The target is a predicted RNA binding protein of the HicA-like mRNA interferase family, YcfA from Bacillota: MAGVDKIVDKMKRQPNNISFPEAKKVLEKYGYEEKRSKGSHHIFKNPDTKDRMPLPRQSPLKPYLVRDVLKRIGEE

The starting binder is a nanobody (VHH) of 123 residues: ELQLVESGGGLVQAGGSLTVSCAASGFISGIIAMGWSRQAPGKERELVAMINSFGTLNYADTVEGRFTISRDNAKNTLYLQMNSLKPEDTAMYYCVAVLPRRPSRSGGLEYYWGQGTQVTVSG

Folding the sequences together gives this model.
Amino acid sequence: MAGVDKIVDKMKRQPNNISFPEAKKVLEKYGYEEKRSKGSHHIFKNPDTKDRMPLPRQSPLKPYLVRDVLKRIGEE
Amino acid sequence: ELQLVESGGGLVQAGGSLTVSCAASGFISGIIAMGWSRQAPGKERELVAMINSFGTLNYADTVEGRFTISRDNAKNTLYLQMNSLKPEDTAMYYCVAVLPRRPSRSGGLEYYWGQGTQVTVSG
Repeated sequence: MAGVDKIVDKMKRQPNNISFPEAKKVLEKYGYEEKRSKGSHHIFKNPDTKDRMPLPRQSPLKPYLVRDVLKRIGEE
Repeated sequence: ELQLVESGGGLVQAGGSLTVSCAASGFISGIIAMGWSRQAPGKERELVAMINSFGTLNYADTVEGRFTISRDNAKNTLYLQMNSLKPEDTAMYYCVAVLPRRPSRSGGLEYYWGQGTQVTVSG
């Protein structure tokens, strides 16, 4: 799996071609922790801000979810 | 440089209300979340309230229902309206801003703090 920097570049260039593991790697690098799953969604929580991002275990992810990840890490 | 300046602290009687403000200036375009933390003497700093770039609000259980966080984007000012104040709310209140760590894409987040404004609840 590519490094986080390259995944973020890919998120910007190919938002329709991002997998769940790629988005997970980015969120975890920015301090989010995966909490237990709830149905088909995995919850990523930032323990410092209490921010939560539900992310479905789908590949590819829908582009609006990719944009939401970019916003949470200050890249959008 | 990002700068955060709090104001509006003071002495208030139990059951009273107070609003504290945080004016943000400098490099504000990189902020992804803002909020308030507080620290009472001899205690650890506690997150009170947070608002992210989506407008999602998060509150500590100890203040939920009594405190309201809001943001005036035109003035780049964050507010904390505190109602039904109790002596245990006495603390230094710090504005906090969350930004991505630099250099860009190095991962992680950084936290910037103001100098704080004192809130003292008597009675």

The site includes a helical region with the target's Asp5, Asp9, Lys29 and Tyr30, a loop and strand from Asp48 to Asp51, and a stretch from Asp68 to Glu75. The nanobody's CDR3 reaches the helical region, Asp48 and Glu75. Its CDR2, helped by framework Leu47, covers target residues Thr49 to Asp51 and extends to Arg72. Both chains are numbered sequentially, with no antibody numbering scheme.

All structures and binding outcomes here are computational estimates, and none has been measured. Each step mutates the reference, meaning the best design so far, and is compared with it.

## Step 1: G108L

The CDR3 mutation G108L is computed to be unfavorable. In the reference, Gly108 forms a backbone-to-backbone hydrogen bond with target Lys29. The variant cannot be placed reliably on the target, but such a close approach of two backbones may leave little room for a side chain.

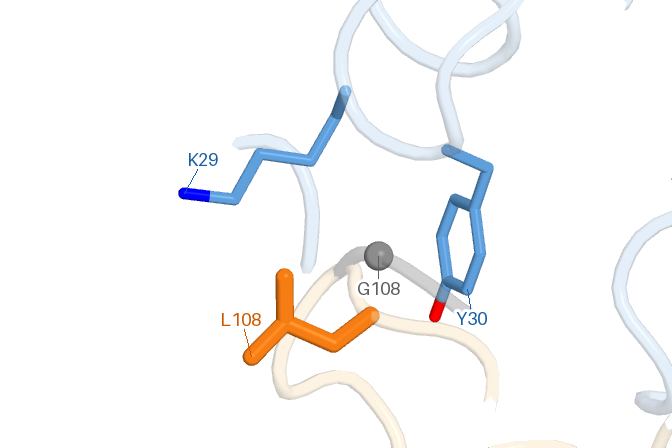
G108L beside target Lys29 and Tyr30, with the old residue in gray, the new in orange and the target's residues in blue. Throughout, dashed lines are the polar contacts of just the one model drawn; some don't hold up in repeat predictions, and the text doesn't count them.

## Step 2: F54N

With F54N in CDR2, computed binding goes down. Phe54 rests against target Asp68, Lys71 and Arg72. Lysine and arginine have long hydrocarbon stems that suit an aromatic ring, and a small polar amide probably covers them less well, although the variant's pose is uncertain.

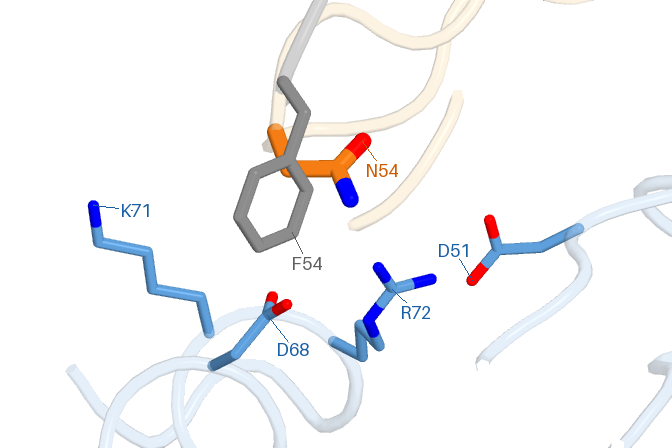
F54N with target Asp51, Asp68, Lys71 and Arg72.

## Step 3: R105I

R105I, in CDR3, scores below the reference. Arg105 forms salt bridges with target Asp5, Asp9 and Glu75, donates a hydrogen bond to the Asp5 backbone and lies against Val8. No dependable model of the variant complex emerges, but isoleucine has no charge to offer this acidic cluster.

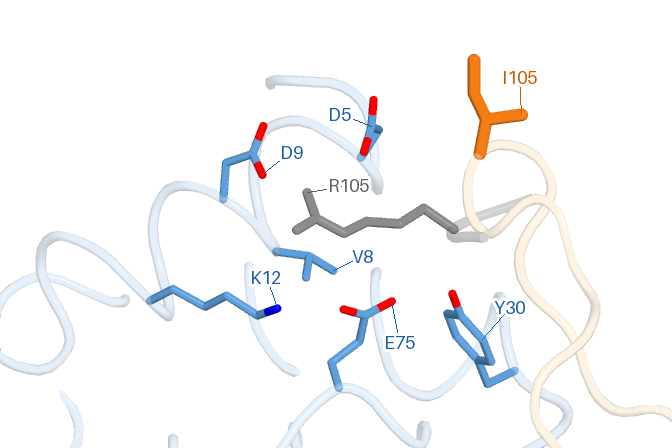
R105I laid onto the reference pose, with target Asp5, Val8, Asp9, Lys12 and Glu75.

## Step 4: S104K and R105Y

Together, S104K and R105Y are predicted to be harmful. They remove the Ser104 hydroxyl that hydrogen-bonds to target Glu75, along with the salt-bridging arginine. A positive charge one position earlier does not appear to compensate, though the new contacts are unresolved and the two effects cannot be separated.

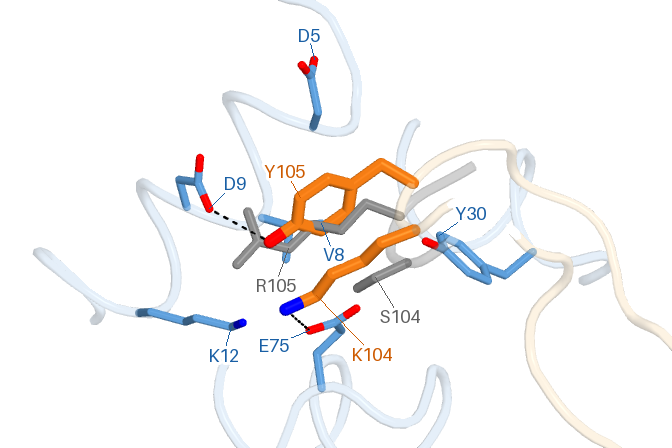
S104K and R105Y with target Asp5, Val8, Asp9, Lys12 and Glu75.

## Step 5: G107E

The modelled interaction gets weaker with G107E. Gly107, in CDR3, only grazes target Lys29 and Tyr30, and the variant has no trustworthy pose, so contacts do not explain the loss. The loop may need glycine's flexibility here.

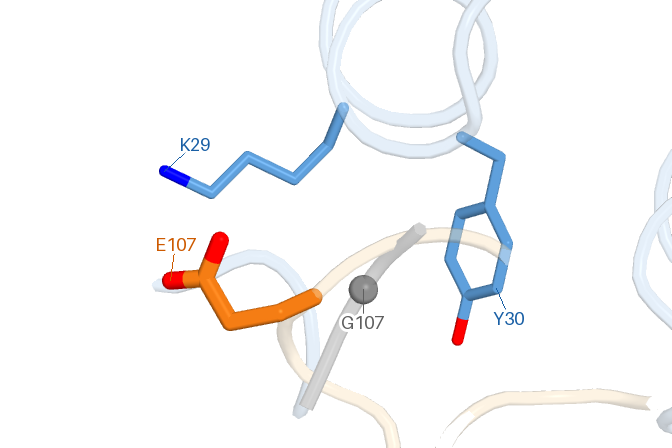
G107E near target Lys29 and Tyr30.

## Step 6: G108N

G108N is computed to be unfavorable, so the starting design remains the reference. The model leaves open what becomes of the backbone hydrogen bond to target Lys29. Since polar asparagine and nonpolar leucine both fall short, the likely issue is size or backbone geometry rather than polarity.

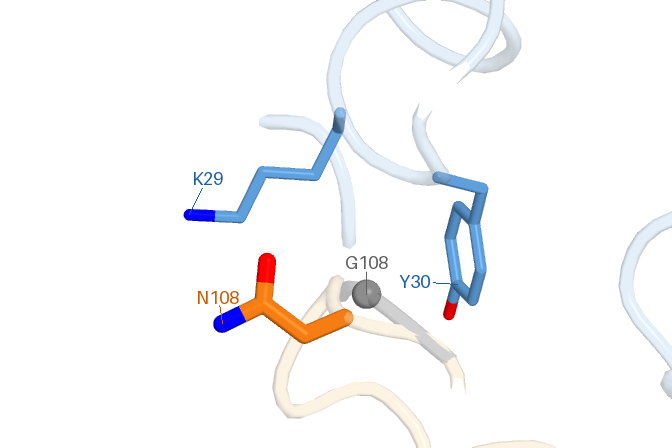
G108N near target Lys29 and Tyr30.

## Step 7: I32L and N52Q

With I32L in CDR1 and N52Q in CDR2, computed binding goes up, and both mutations enter the reference. Ile32 only brushes target Lys71, Arg72 and Gly74, whereas Leu32 settles against Arg72 and Ile73. Asn52 hydrogen-bonds to target Asp51, while the longer Gln52 lies against it instead. The binder's Phe54 also loses contact with target Asp68.

Leucine branches farther from the backbone than isoleucine, which may help it reach the target helix. Neither mutation is tested alone, however, so the credit belongs to the pair.

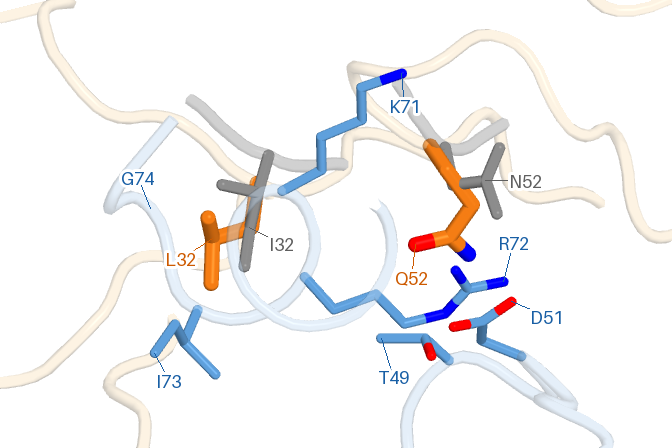
I32L and N52Q with target Thr49, Asp51, Lys71, Arg72, Ile73 and Gly74.

## Step 8: F54A and S106K

The combination of F54A and S106K scores far below the new reference. Alanine removes the ring that leans on target Arg72. Ser106 sits at the fringe of target Lys29 and Tyr30, where a lysine could meet a like charge. Either mutation or both may be responsible, and there is no reliable structure to decide between them.

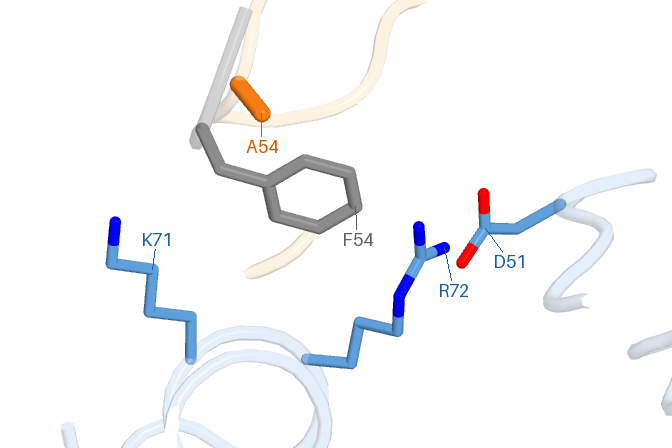
F54A with target Asp51, Lys71 and Arg72.

## Step 9: R105A

R105A is predicted to be harmful. The salt bridges to target Asp5, Asp9 and Glu75 disappear, leaving Ala105 in faint contact with Asp5. The effect spreads through CDR3: Gly108 loses its hydrogen bond to target Lys29, and Val98 leaves target Thr49. A new bond from the binder's Ser106 backbone to Lys29 does not make up the difference. Arg105 therefore seems to position the loop as well as pair with charges.

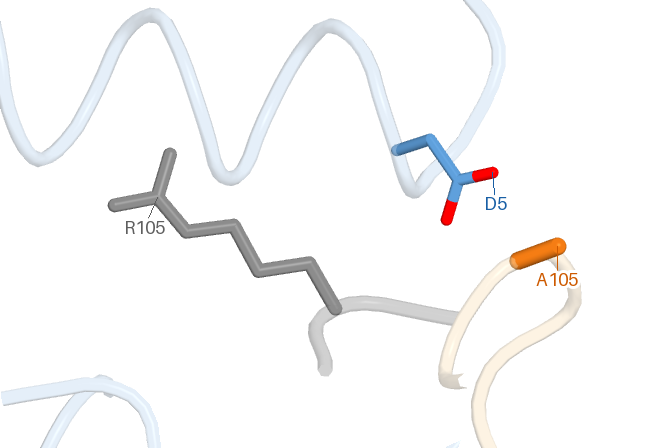
R105A near target Asp5, with the old binder laid onto the new pose.

## Step 10: L109D

Computed binding goes down sharply with L109D in CDR3. In the reference, Leu109 makes only glancing contact with target Tyr30 and Asn46, so lost packing is an unlikely explanation. The variant's placement is uncertain, but its new carboxylate may be repelled by nearby target Asp48.

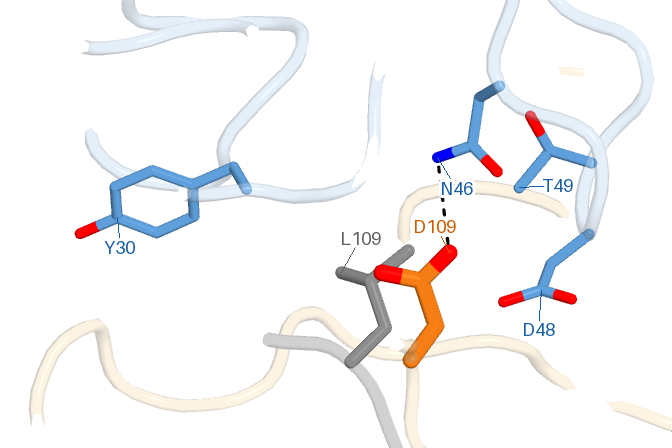
L109D with target Tyr30, Asn46, Asp48 and Thr49.

## Step 11: S106T

S106T is predicted to be harmless, scoring about level with the reference, and is not carried forward. Threonine, like serine, only skims target Lys29 and Tyr30. Its extra methyl group apparently finds little to gain or disturb.

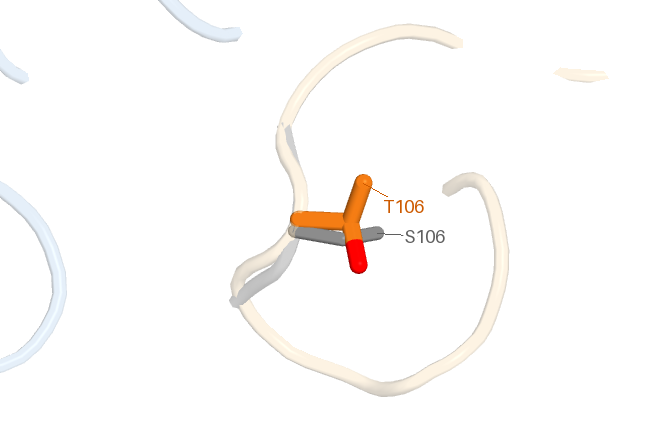
S106T, with no target residue close enough to be drawn.

## Step 12: G108F

G108F makes the modelled interaction weaker. The backbone hydrogen bond to target Lys29 is lost, and Phe108 finds no lasting contact to replace it. Aliphatic, polar and aromatic replacements all score below glycine, which suggests that this position works best without a side chain.

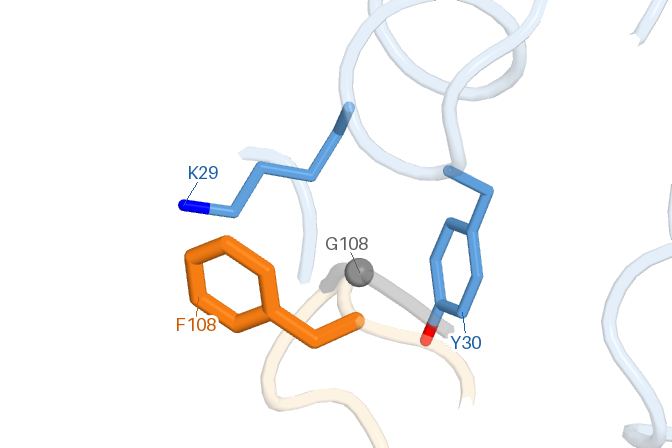
G108F with target Lys29 and Tyr30.

## Step 13: Q52K

Q52K is computed to be unfavorable. Both glutamine and lysine lie against target Asp51, so the contacts do not account for the difference. Lysine gains no salt bridge in the model, a reminder that opposite charges need not pair merely because they are close.

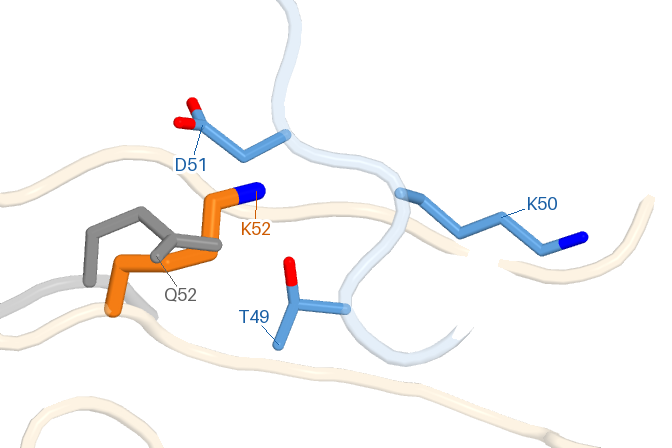
Q52K with target Thr49, Lys50 and Asp51.

## Step 14: L109N

The modelled interaction gets stronger with L109N, which joins the reference. Where leucine hardly engages the target, Asn109 hydrogen-bonds to the backbone of target Tyr30 and to Asp48, against which it also packs. Elsewhere, the binder's Leu32 and Ala33 gain contact with target Thr49 as Met50 loses it, and the binder's Val98 meets Asp48.

The comparison with step 10 is instructive. Asparagine and aspartate have nearly the same shape, but the neutral amide can donate hydrogen bonds to oxygens that a carboxylate would repel. This probably explains their opposite outcomes.

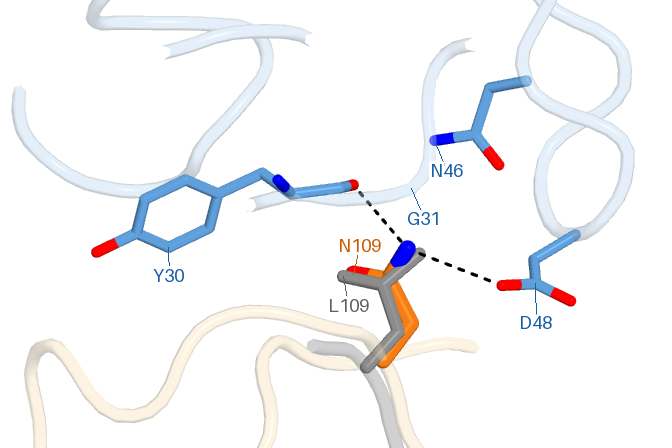
L109N with target Tyr30, Gly31, Asn46 and Asp48.

## Step 15: Y111K

Y111K, in CDR3, is predicted to be helpful and is carried forward. Tyr111 touches and hydrogen-bonds to target Asp48, while Lys111 keeps the packing and forms a salt bridge. Charge pairing is the likely source of the gain. Other contacts shift too: the binder's Met50 returns to target Thr49 as Leu32 leaves it, and the binder's Phe54 gives up a contact with target Asp51.

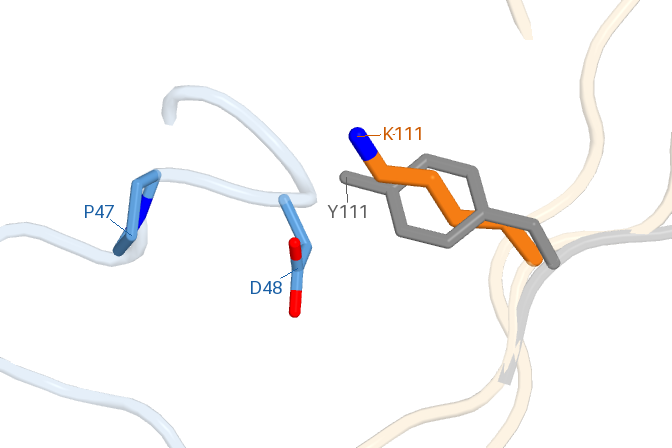
Y111K with target Pro47 and Asp48.

## Step 16: L99A

L99A scores above the reference and is kept. Neither leucine nor alanine at this CDR3 position touches the target consistently, so direct contacts do not explain the gain. Framework Leu47 now reaches target Asp48, which hints that the smaller residue lets the nanobody seat differently.

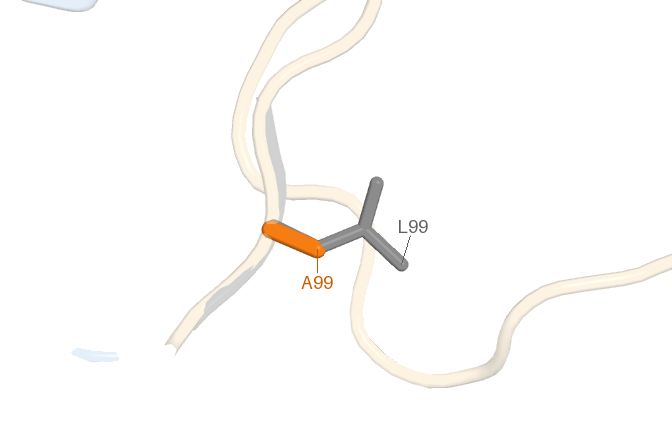
L99A, with no target residue near enough to be drawn.

## The resulting design

The best design carries I32L, N52Q, L99A, L109N and Y111K. It scores far above the start in computed binding, and its interface is predicted with confidence.

Its sequence is: ELQLVESGGGLVQAGGSLTVSCAASGFISGILAMGWSRQAPGKERELVAMIQSFGTLNYADTVEGRFTISRDNAKNTLYLQMNSLKPEDTAMYYCVAVAPRRPSRSGGNEKYWGQGTQVTVSG

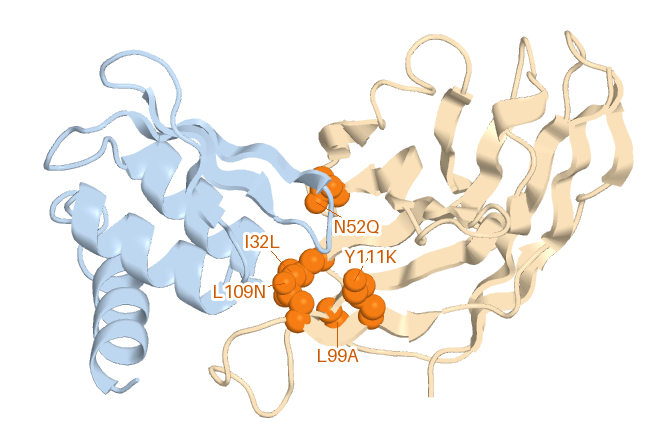
The whole final complex, with the target in pale blue, the binder in pale orange and side chains that differ from the start as orange spheres.

The predictions favor a CDR3 that answers two acidic patches on the target. At one, the binder's Arg105 pairs with Asp9 and Glu75 and bonds to the Asp5 backbone, despite the like charge of target Lys12 nearby. At the other, target Asp48 receives an amide hydrogen bond from Asn109 and a salt bridge from Lys111. Between these anchors, glycine is preferred at binder positions 107 and 108, the latter bonding to the backbone of target Lys29.

Packing completes the modelled interface. The binder's Ala33, Leu47, Met50, Asn58 and Val98 cover the target from Asp48 to Lys50, and its aromatic Phe54 rests on target Arg72. Leu32 and Gln52, favored as a pair, meet target Ile73 and Asp51. Alanine is preferred to leucine at binder position 99, and either serine or threonine serves at 106.

The predictions argue against replacing the binder's Arg105 or Phe54, adding bulk at 108, placing an acid at 107 or especially 109, and putting lysine at 52.